# Substitutions in an antibody Fv modelled against a DUF1971 protein

The starting design was an antibody Fv, with heavy (HC) and light (LC) variable domains, set against a DUF1971 domain-containing protein from Sphingomonadales. All structures and binding effects described here were computed rather than measured.

Target: MSDPAALPASAAPYRKIGPFDATTLPSGLRAEHRLKEDVWGKLELLEGSVDFVWDDGRTANRHRLTTGNIQWVTPTTPHHLEVSAPFRLTIEFWK

Starting design: VH: DVKLQESGGGLVQPGGSLKLSCAASGFTFSDYYMSWVRQTPEKRLEWVAYIVADGRRTYYPDTVKGRFTISRDNAKNTLYLQMNSLKEDTAMYYCARLDPLDYGIGVFDVWGAGTTVTVSS VL: DIQMTQSPSSLSASLGGKVTITCKASQDISKFLAWYQHKPGKGPRLLIHYADTLEPGIPSRFSGSGSGRDYSFSISNLEPEDIATYYCLQYYNKYTFGGGTKLEIK

Predicted structure:
């Protein structure tokens, strides 16, 4: 489920990384990490599936992303990816 | 000013243990991931460990995994490195702050001046 | 594990000149590469991240470039304060530093 939570109307994309698959995904994205203040991430699942996990203590913190799903990442919120199946994804950063 | 100050280095025998400390000031310590990086006598830099802001997750290279433990006390603004079973670990040990950069994968942005550990036989 | 081969291991250059240092990764690291300056008695200083993005406050005479496995770092208009050892860092998969390049001004 994709939620464009709290993205300012003035925000614009400024950097894109990927596409990544299970063999090319940087290890730092599988470890707990977080974006800078004032930076949003737009993670788009192009193919396959990946698990997106919030690490901020919320309940219902795990989301299976599948082809076509978009997951927004809010500033400073810790999260990581878990890989159990083939996938292809991109991440675009907005500020 | 952001400042990191390491202490606790010294001379230790092979198989011994040592605990390093790093005092942080000039920033909100509990908001940052922290790390240890060492410089060998051959002047190579090697990442040793990092720890997330609340201390619940830690990460290590295979060379020290199981022997070293990184920890933090956010109330004291202090980072620690417990080193056990010391062997080829002679180095200058640096405390370093991780900056998530724009894309979340951290790099070492602020470093201390280091503390020396010598493992001698 | 990713190996980083940094060249040259040392170099000498004249004030006002230009130097270039290279790092080669053992596999594609997708521009997850940083450059550091290290002076004796101090901790390293981050200069560049993501291969070519200067950190705030770093002079524009420092530059980086590259993609895939092959990366370069240059200093133009060399100044006395540039005497240091320089390191690349890959942060694509864990962290691996290059072997370092000691820069001297003649």
């Amino acid at each position: 489920m994709s939620d464009p939570a709290a993205l300012p109307a003035s925000a614009a994309p400024y950097r894109k990384i990927g596409p990544f698959d299970a063999t090319t995904l940087p290890s730092g994205l599988r470890a707990e990490h977080r974006l800078k203040e004032d930076v949003w991430g737009k993670l788009e699942l192009l193919e396959g599936s990946v698990d997106f996990v919030w690490d901020d203590g919320r309940t219902a913190n795990r989301h299976r992303l599948t082809t076509g799903n978009i997951q927004w990442v809010t500033p400073t919120t810790p999260h990581h990816l878990e890989v159990s199946a083939p996938f292809r994804l991109t991440i675009e950063f907005w500020k | 000013d952001v400042k990191l100050q390491e202490s606790g280095g010294g001379l230790v025998q092979p198989g011994g243990s040592l605990k390093l400390s790093c005092a942080a000031s000039g920033f909100t310590f509990s908001d940052y991931y922290m790390s240890w990086v060492r410089q060998t006598p051959e002047k190579r830099l090697e990442w040793v460990a990092y720890i997330v802001a609340d201390g619940r997750r830690t990460y290590y290279p295979d060379t020290v995994k199981g022997r070293f433990t990184i920890s933090r006390d956010n109330a004291k603004n202090t980072l620690y490195l417990q080193m056990n079973s010391l062997k080829e670990d002679t180095a200058m040990y640096y405390c370093a702050r991780l900056d998530p950069l724009d894309y979340g994968i951290g790099v070492f942005d602020v470093w201390g001046a280091g503390t020396t550990v010598t493992v001698s036989s | 594990d990713i190996q980083m081969t940094q060249s040259p291991s040392s170099l000498s250059a004249s004030l006002g000149g230009k130097v270039t240092i290279t790092c080669k990764a053992s596999q594609d690291i997708s521009k997850f590469l940083a450059w550091y300056q290290h002076k004796p008695g101090k901790g390293p200083r981050l200069l560049i991240h993501y291969a070519d993005t200067l950190e705030p406050g770093i002079p524009s005479r420092f530059s980086g470039s590259g993609s895939g496995r092959d990366y370069s770092f240059s200093i133009s208009n060399l100044e006395p304060e540039d005497i240091a050892t320089y390191y690349c860092l890959q942060y694509y998969n864990k962290y691996t530093f290059g072997g370092g390049t000691k820069l001297e001004i003649k």

Numbering is sequential along each chain, with no antibody scheme applied. Antibody residues are marked HC or LC, and unmarked residues belong to the target.

CDR-H1 and CDR-H2 lay along the target loop from Ala31 to Arg34. CDR-H3 reached Lys36, the strand residues Tyr14, Arg15 and Phe93, and the stretch from Pro26 to Leu29. The light chain met Arg15, Ile17, Phe20 and the region from Thr24 to Ser27. Each mutant was compared with the parent sequence, meaning the best design up to that point.

## HC Arg57Tyr

HC Arg57, in CDR-H2, rested against Glu32, formed salt bridges with Glu32 and Asp55, and hydrogen-bonded to His80. Tyrosine here was predicted to impair binding. It kept only the packing against Glu32, and a neutral ring probably could not replace a cation between two carboxylates.

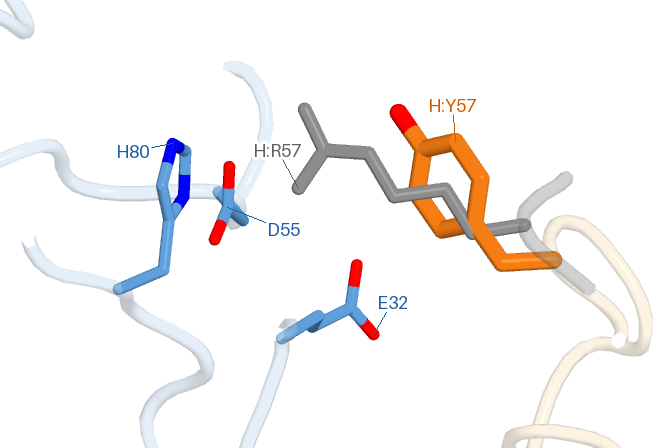
HC Arg57Tyr beside Glu32, Asp55 and His80, with the old side chain gray, the new one orange and target residues blue. Only one of the repeated predictions is pictured each time, with dashes for its possible hydrogen bonds; the description keeps to bonds found in a majority of the models.

## HC Tyr50Asp

HC Tyr50, in CDR-H2, only grazed Ala31. With aspartate, predicted binding was essentially unchanged. The new residue had no consistent target contact and HC Ile105 lost its packing on Gly28, so neither contact seemed to count for much.

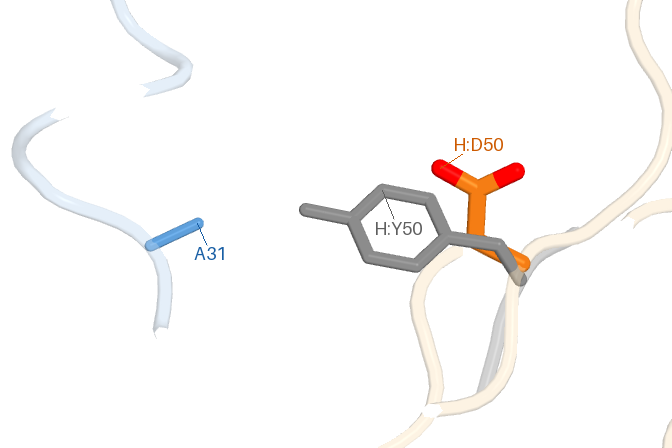
HC Tyr50Asp near Ala31 of the target.

## HC Tyr103Phe

HC Tyr103, in CDR-H3, lay against Arg15 and Phe93. Removing its hydroxyl was predicted to improve binding, and this mutant became the parent sequence. Phenylalanine kept both contacts and added Ile17, while LC Asn93 gained packing against Ser27. The hydroxyl had made no hydrogen bond to the target, so a plain ring probably suited this largely nonpolar patch better.

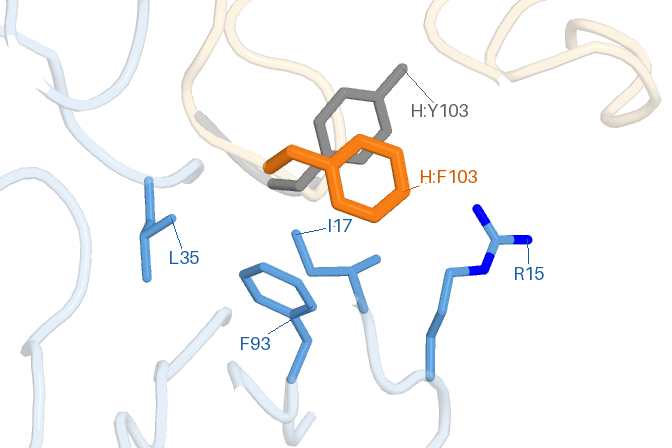
HC Tyr103Phe with the target's Arg15, Ile17, Leu35 and Phe93.

## HC Pro100Glu

HC Pro100, in CDR-H3, touched Arg34 and Lys36. The glutamate substitution was predicted to weaken binding sharply. It formed a salt bridge with Arg34 but no longer met Lys36. Proline restricts the backbone, and its hold on the loop's shape may have been worth more than the new charge pair.

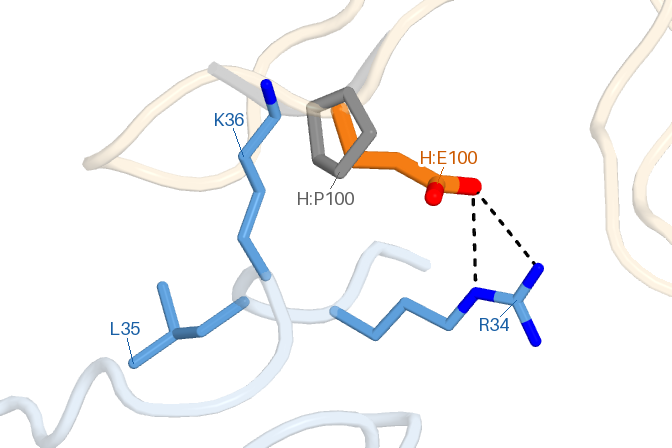
HC Pro100Glu with the target's Arg34, Leu35 and Lys36.

## HC Ala53Gln

HC Ala53, in CDR-H2, had no lasting contact with the target. Glutamine in its place was expected to hurt binding. It packed against Arg34, HC Tyr33 gained a hydrogen bond to the Glu32 backbone, and a like-charge approach between HC Asp54 and Glu32 disappeared. These changes looked favorable and did not explain the result.

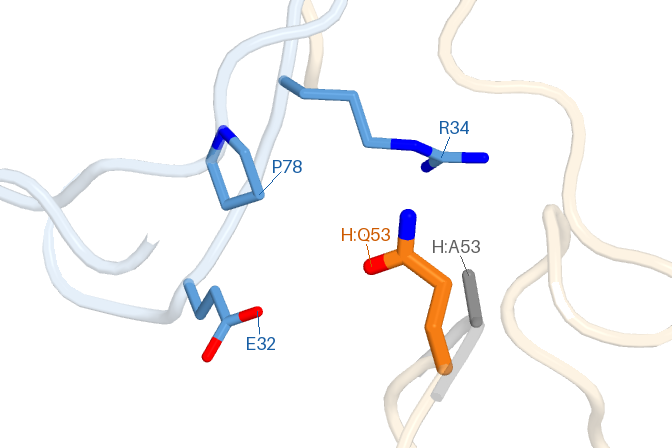
HC Ala53Gln near the target's Glu32, Arg34 and Pro78.

## HC Tyr33Trp

HC Tyr33, in CDR-H1, hydrogen-bonded to Glu32 and lay along Glu32, His33 and Arg34. Predicted binding was reduced with tryptophan. The larger ring lost the hydrogen bond and the Arg34 contact, and HC Val52 and HC Tyr59 lost their interactions with Glu32. Tyrosine's shape and hydroxyl apparently fitted this loop better.

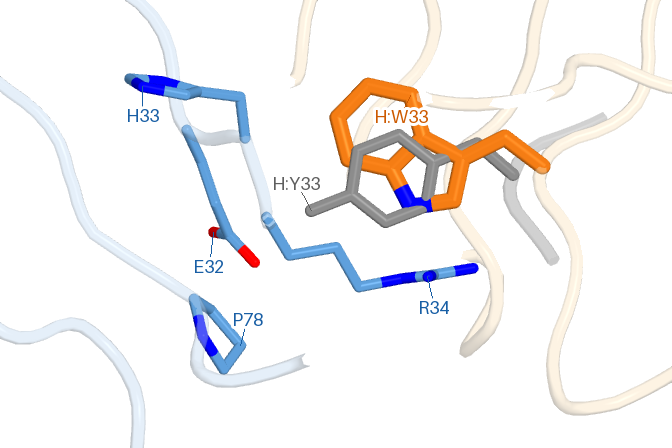
HC Tyr33Trp with the target's Glu32, His33, Arg34 and Pro78.

## HC Arg56Ser

In the parent sequence, HC Arg56 of CDR-H2 made a salt bridge with Glu32 and a hydrogen bond to the Asp55 backbone. Serine was predicted to weaken binding. Short and uncharged, it only brushed Glu32, suggesting that this acidic patch benefited from a second long cation.

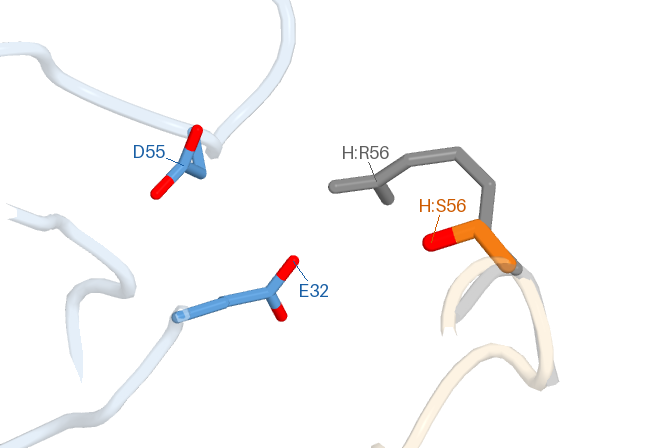
HC Arg56Ser beside the target's Glu32 and Asp55.

## HC Asp31Phe

HC Asp31, in CDR-H1, hydrogen-bonded to Arg34 through its backbone. Phenylalanine left predicted binding about the same. The bond survived, as it did not involve the antibody's side chain, and the ring added no contact.

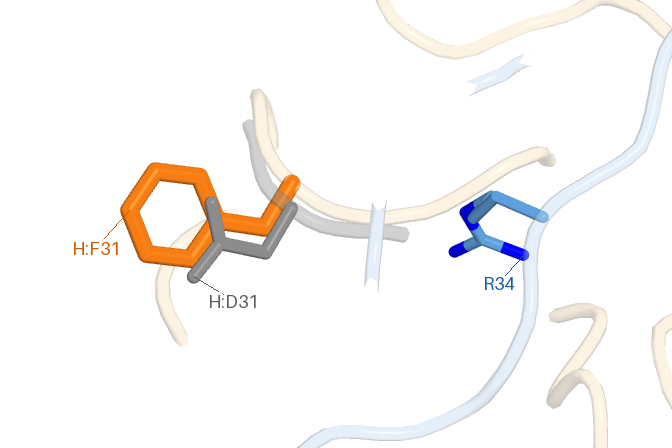
HC Asp31Phe next to Arg34 of the target.

## LC Tyr92Phe

LC Tyr92, in CDR-L3, packed against Thr24 and Pro26, hydrogen-bonded to the Thr24 backbone, and shared a main-chain hydrogen bond with Ser27. Predicted binding was unchanged with phenylalanine. The bond to Thr24 went, but the other contacts stayed, joined by packing on Leu25 and another backbone bond to Ser27. The gains may have offset the missing hydroxyl.

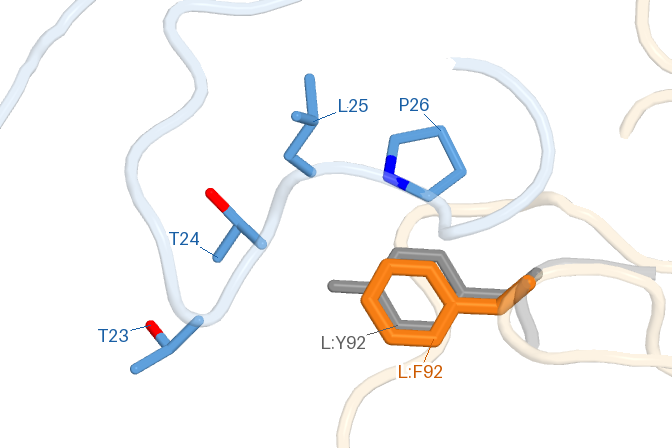
LC Tyr92Phe with the target's Thr23, Thr24, Leu25 and Pro26.

## HC Asp31Arg

This substitution reversed the charge of HC Asp31, whose backbone bonded to Arg34. It made no appreciable difference to predicted binding. The backbone bond persisted with acidic, aromatic and basic residues alike, so the side chain seemed unimportant.

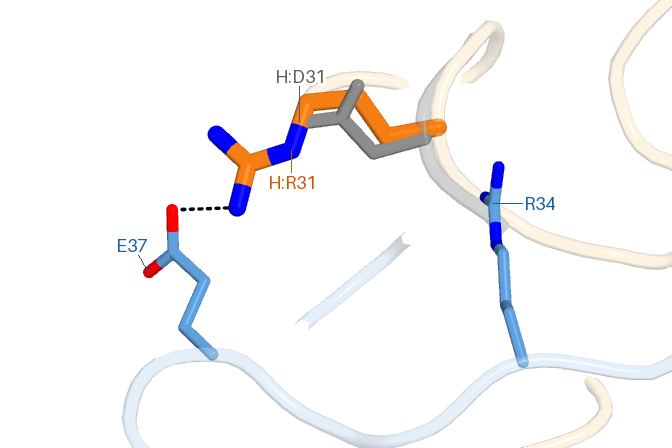
HC Asp31Arg near the target's Arg34 and Glu37.

## HC Leu101Asp

HC Leu101, in CDR-H3, made only glancing contact with Lys36. Aspartate was predicted to strengthen binding and was carried forward. It too only skimmed Lys36, whose salt bridge moved from HC Asp99 to HC Asp102, while LC Asn93 lost its hydrogen bond and packing with Ser27. Extra negative charge near the lysine may have helped, though the contacts did not settle the cause.

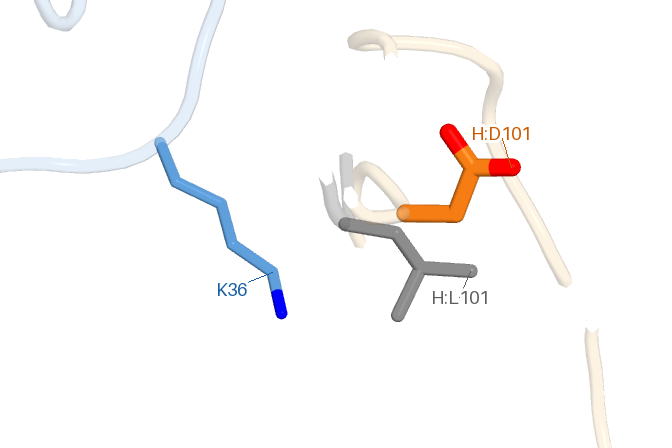
HC Leu101Asp near Lys36 of the target.

## HC Gly104Trp

HC Gly104, in CDR-H3, lightly touched His33, Arg34 and Leu35. With tryptophan, predicted binding was greatly reduced. The indole packed against Pro26 and Leu29, but HC Ile105 lost Leu29, HC Tyr33 lost its packing on Glu32, and the Lys36 salt bridge returned to HC Asp99. The bulky ring probably forced its neighbors to rearrange.

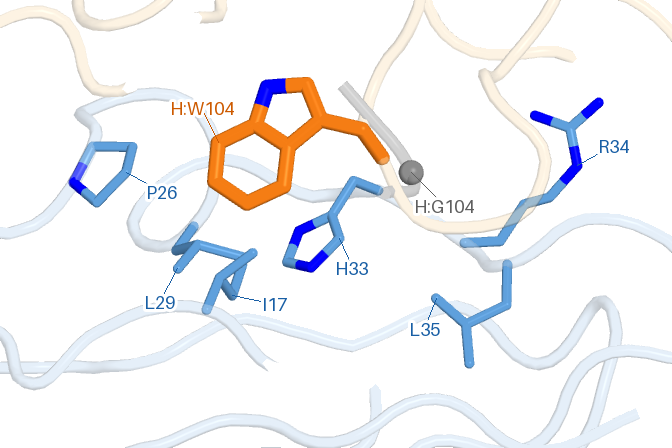
HC Gly104Trp among the target's Ile17, Pro26, Leu29, His33, Arg34 and Leu35.

## HC Gly104Pro

Proline was also tried in place of HC Gly104, beside His33 to Leu35. It was predicted to impair binding severely. It met Gly28, Leu29 and His33, but HC Phe103 lost Arg15, HC Ile105 lost Leu29, and HC Asp102 traded Lys36 for Tyr14. Together, the two mutants suggested that the loop needed glycine's small size or backbone freedom.

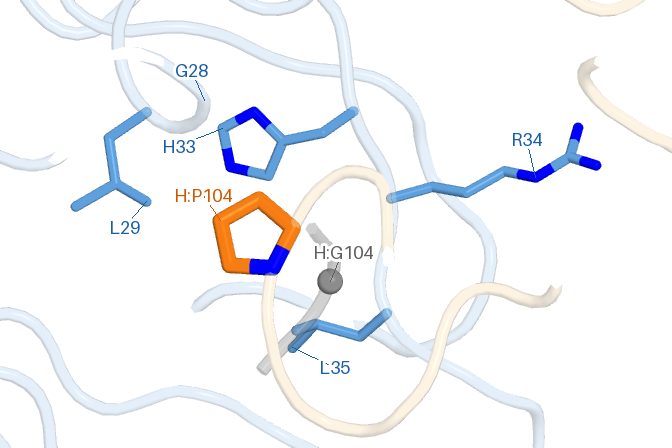
HC Gly104Pro with the target's Gly28, Leu29, His33, Arg34 and Leu35.

## HC Ile105Leu

HC Ile105, in CDR-H3, sat against Pro26, Gly28 and Leu29. Its isomer leucine was expected to hurt binding. The Pro26 contact vanished and the Lys36 salt bridge shifted to HC Asp99, despite new hydrogen bonds from HC Pro100 and LC Asn93. Isoleucine's branch near the backbone probably fitted this surface better.

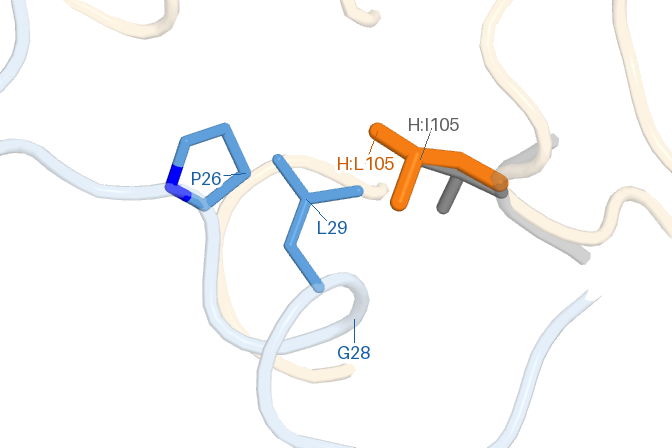
HC Ile105Leu against the target's Pro26, Gly28 and Leu29.

## HC Phe103Arg

HC Phe103 packed against Arg15, Ile17 and Phe93. Arginine was predicted to weaken binding drastically. It reached the same residues but brought a positive charge close to Arg15, and HC Asp102 lost its salt bridge with Lys36. Repulsion and the cost of placing a charge on a nonpolar patch were the likely causes.

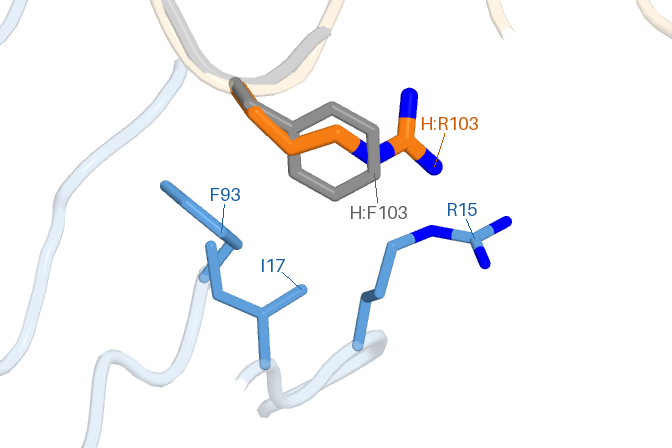
HC Phe103Arg with the target's Arg15, Ile17 and Phe93.

## HC Tyr33Ala

This substitution removed the ring of HC Tyr33, which bonded to Glu32 and spanned Glu32 to Arg34. Predicted binding was reduced. Alanine made no stable contact, and a new hydrogen bond from HC Tyr50 to the Glu32 backbone apparently did not compensate. Tyrosine thus outperformed both a larger and a smaller residue.

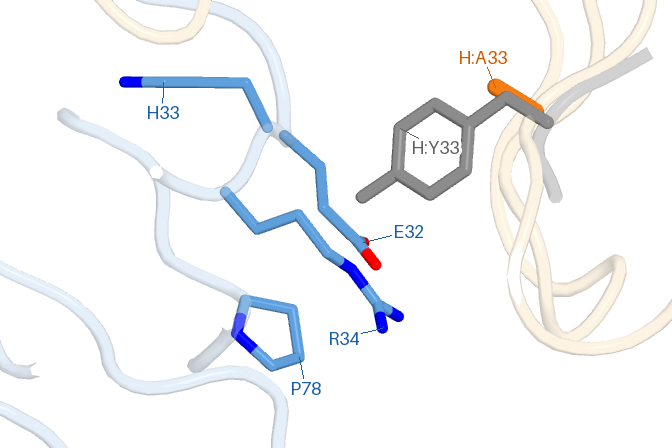
HC Tyr33Ala near the target's Glu32, His33, Arg34 and Pro78.

## HC Arg57Gly

HC Arg57 packed against Glu32 and paired with the charges of Glu32 and Asp55. Glycine was expected to hurt binding badly. It lost all these contacts, and the Lys36 salt bridge moved to HC Asp99. Tyrosine had at least kept the packing, which may explain its milder effect.

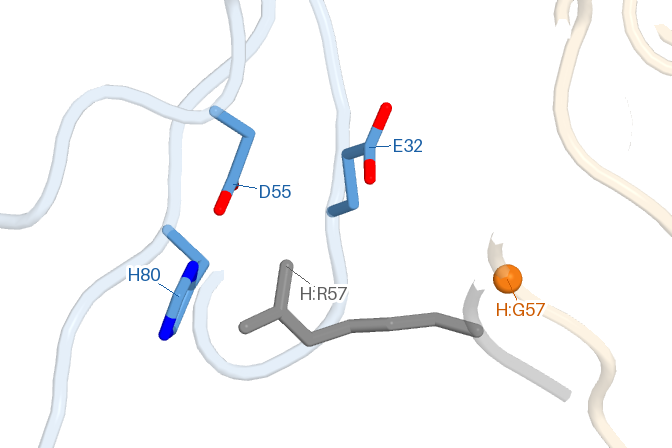
HC Arg57Gly near the target's Glu32, Asp55 and His80.

## LC Asn93Gln

LC Asn93, in CDR-L3, by this stage only brushed Ser27. Glutamine was predicted to improve binding, and the substitution was kept. It hydrogen-bonded to the Leu25 backbone, which its extra methylene probably brought within reach.

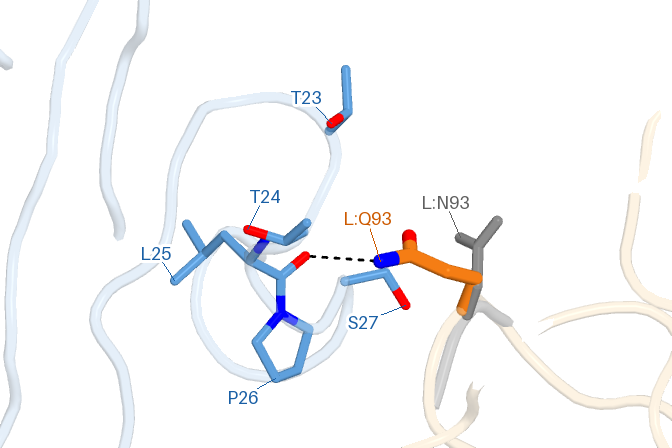
LC Asn93Gln with the target's Thr23, Thr24, Leu25, Pro26 and Ser27.

## The final design

The best design carried HC Tyr103Phe, HC Leu101Asp and LC Asn93Gln. Its predicted binding was far better than that of the starting design, and its interface was modelled with confidence.

Final design: VH: DVKLQESGGGLVQPGGSLKLSCAASGFTFSDYYMSWVRQTPEKRLEWVAYIVADGRRTYYPDTVKGRFTISRDNAKNTLYLQMNSLKEDTAMYYCARLDPDDFGIGVFDVWGAGTTVTVSS VL: DIQMTQSPSSLSASLGGKVTITCKASQDISKFLAWYQHKPGKGPRLLIHYADTLEPGIPSRFSGSGSGRDYSFSISNLEPEDIATYYCLQYYQKYTFGGGTKLEIK

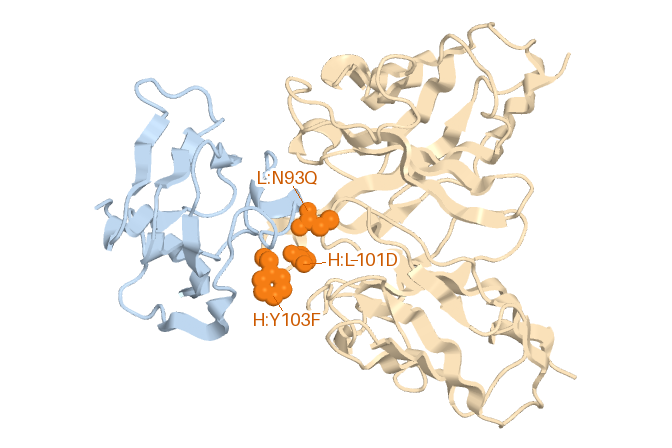
The final complex, with the target pale blue, the antibody pale orange and the side chains that differ from the start as orange spheres.

## What the predictions favored against this target

The predictions favored arginines at HC 56 and HC 57 against the acidic Glu32 and Asp55, and tyrosine at HC 33 along Glu32 to Arg34. In CDR-H3 they favored phenylalanine at HC 103 on Arg15, Ile17 and Phe93, isoleucine at HC 105 on Pro26 to Leu29, and aspartate at HC 101 near Lys36. Proline at HC 100 and glycine at HC 104 were best retained, probably for the shape of the loop. Along Thr24 to Ser27, either tyrosine or phenylalanine served at LC 92, and glutamine was preferred at LC 93. HC 31 and HC 50 tolerated the substitutions tried.

The changes to avoid were removing either arginine, putting a positive charge beside Arg15, resizing HC Tyr33, replacing HC Ala53 with glutamine, and adding bulk or rigidity at HC 104. New contacts alone were a poor guide, since several mutants gained them and were still predicted to bind more weakly.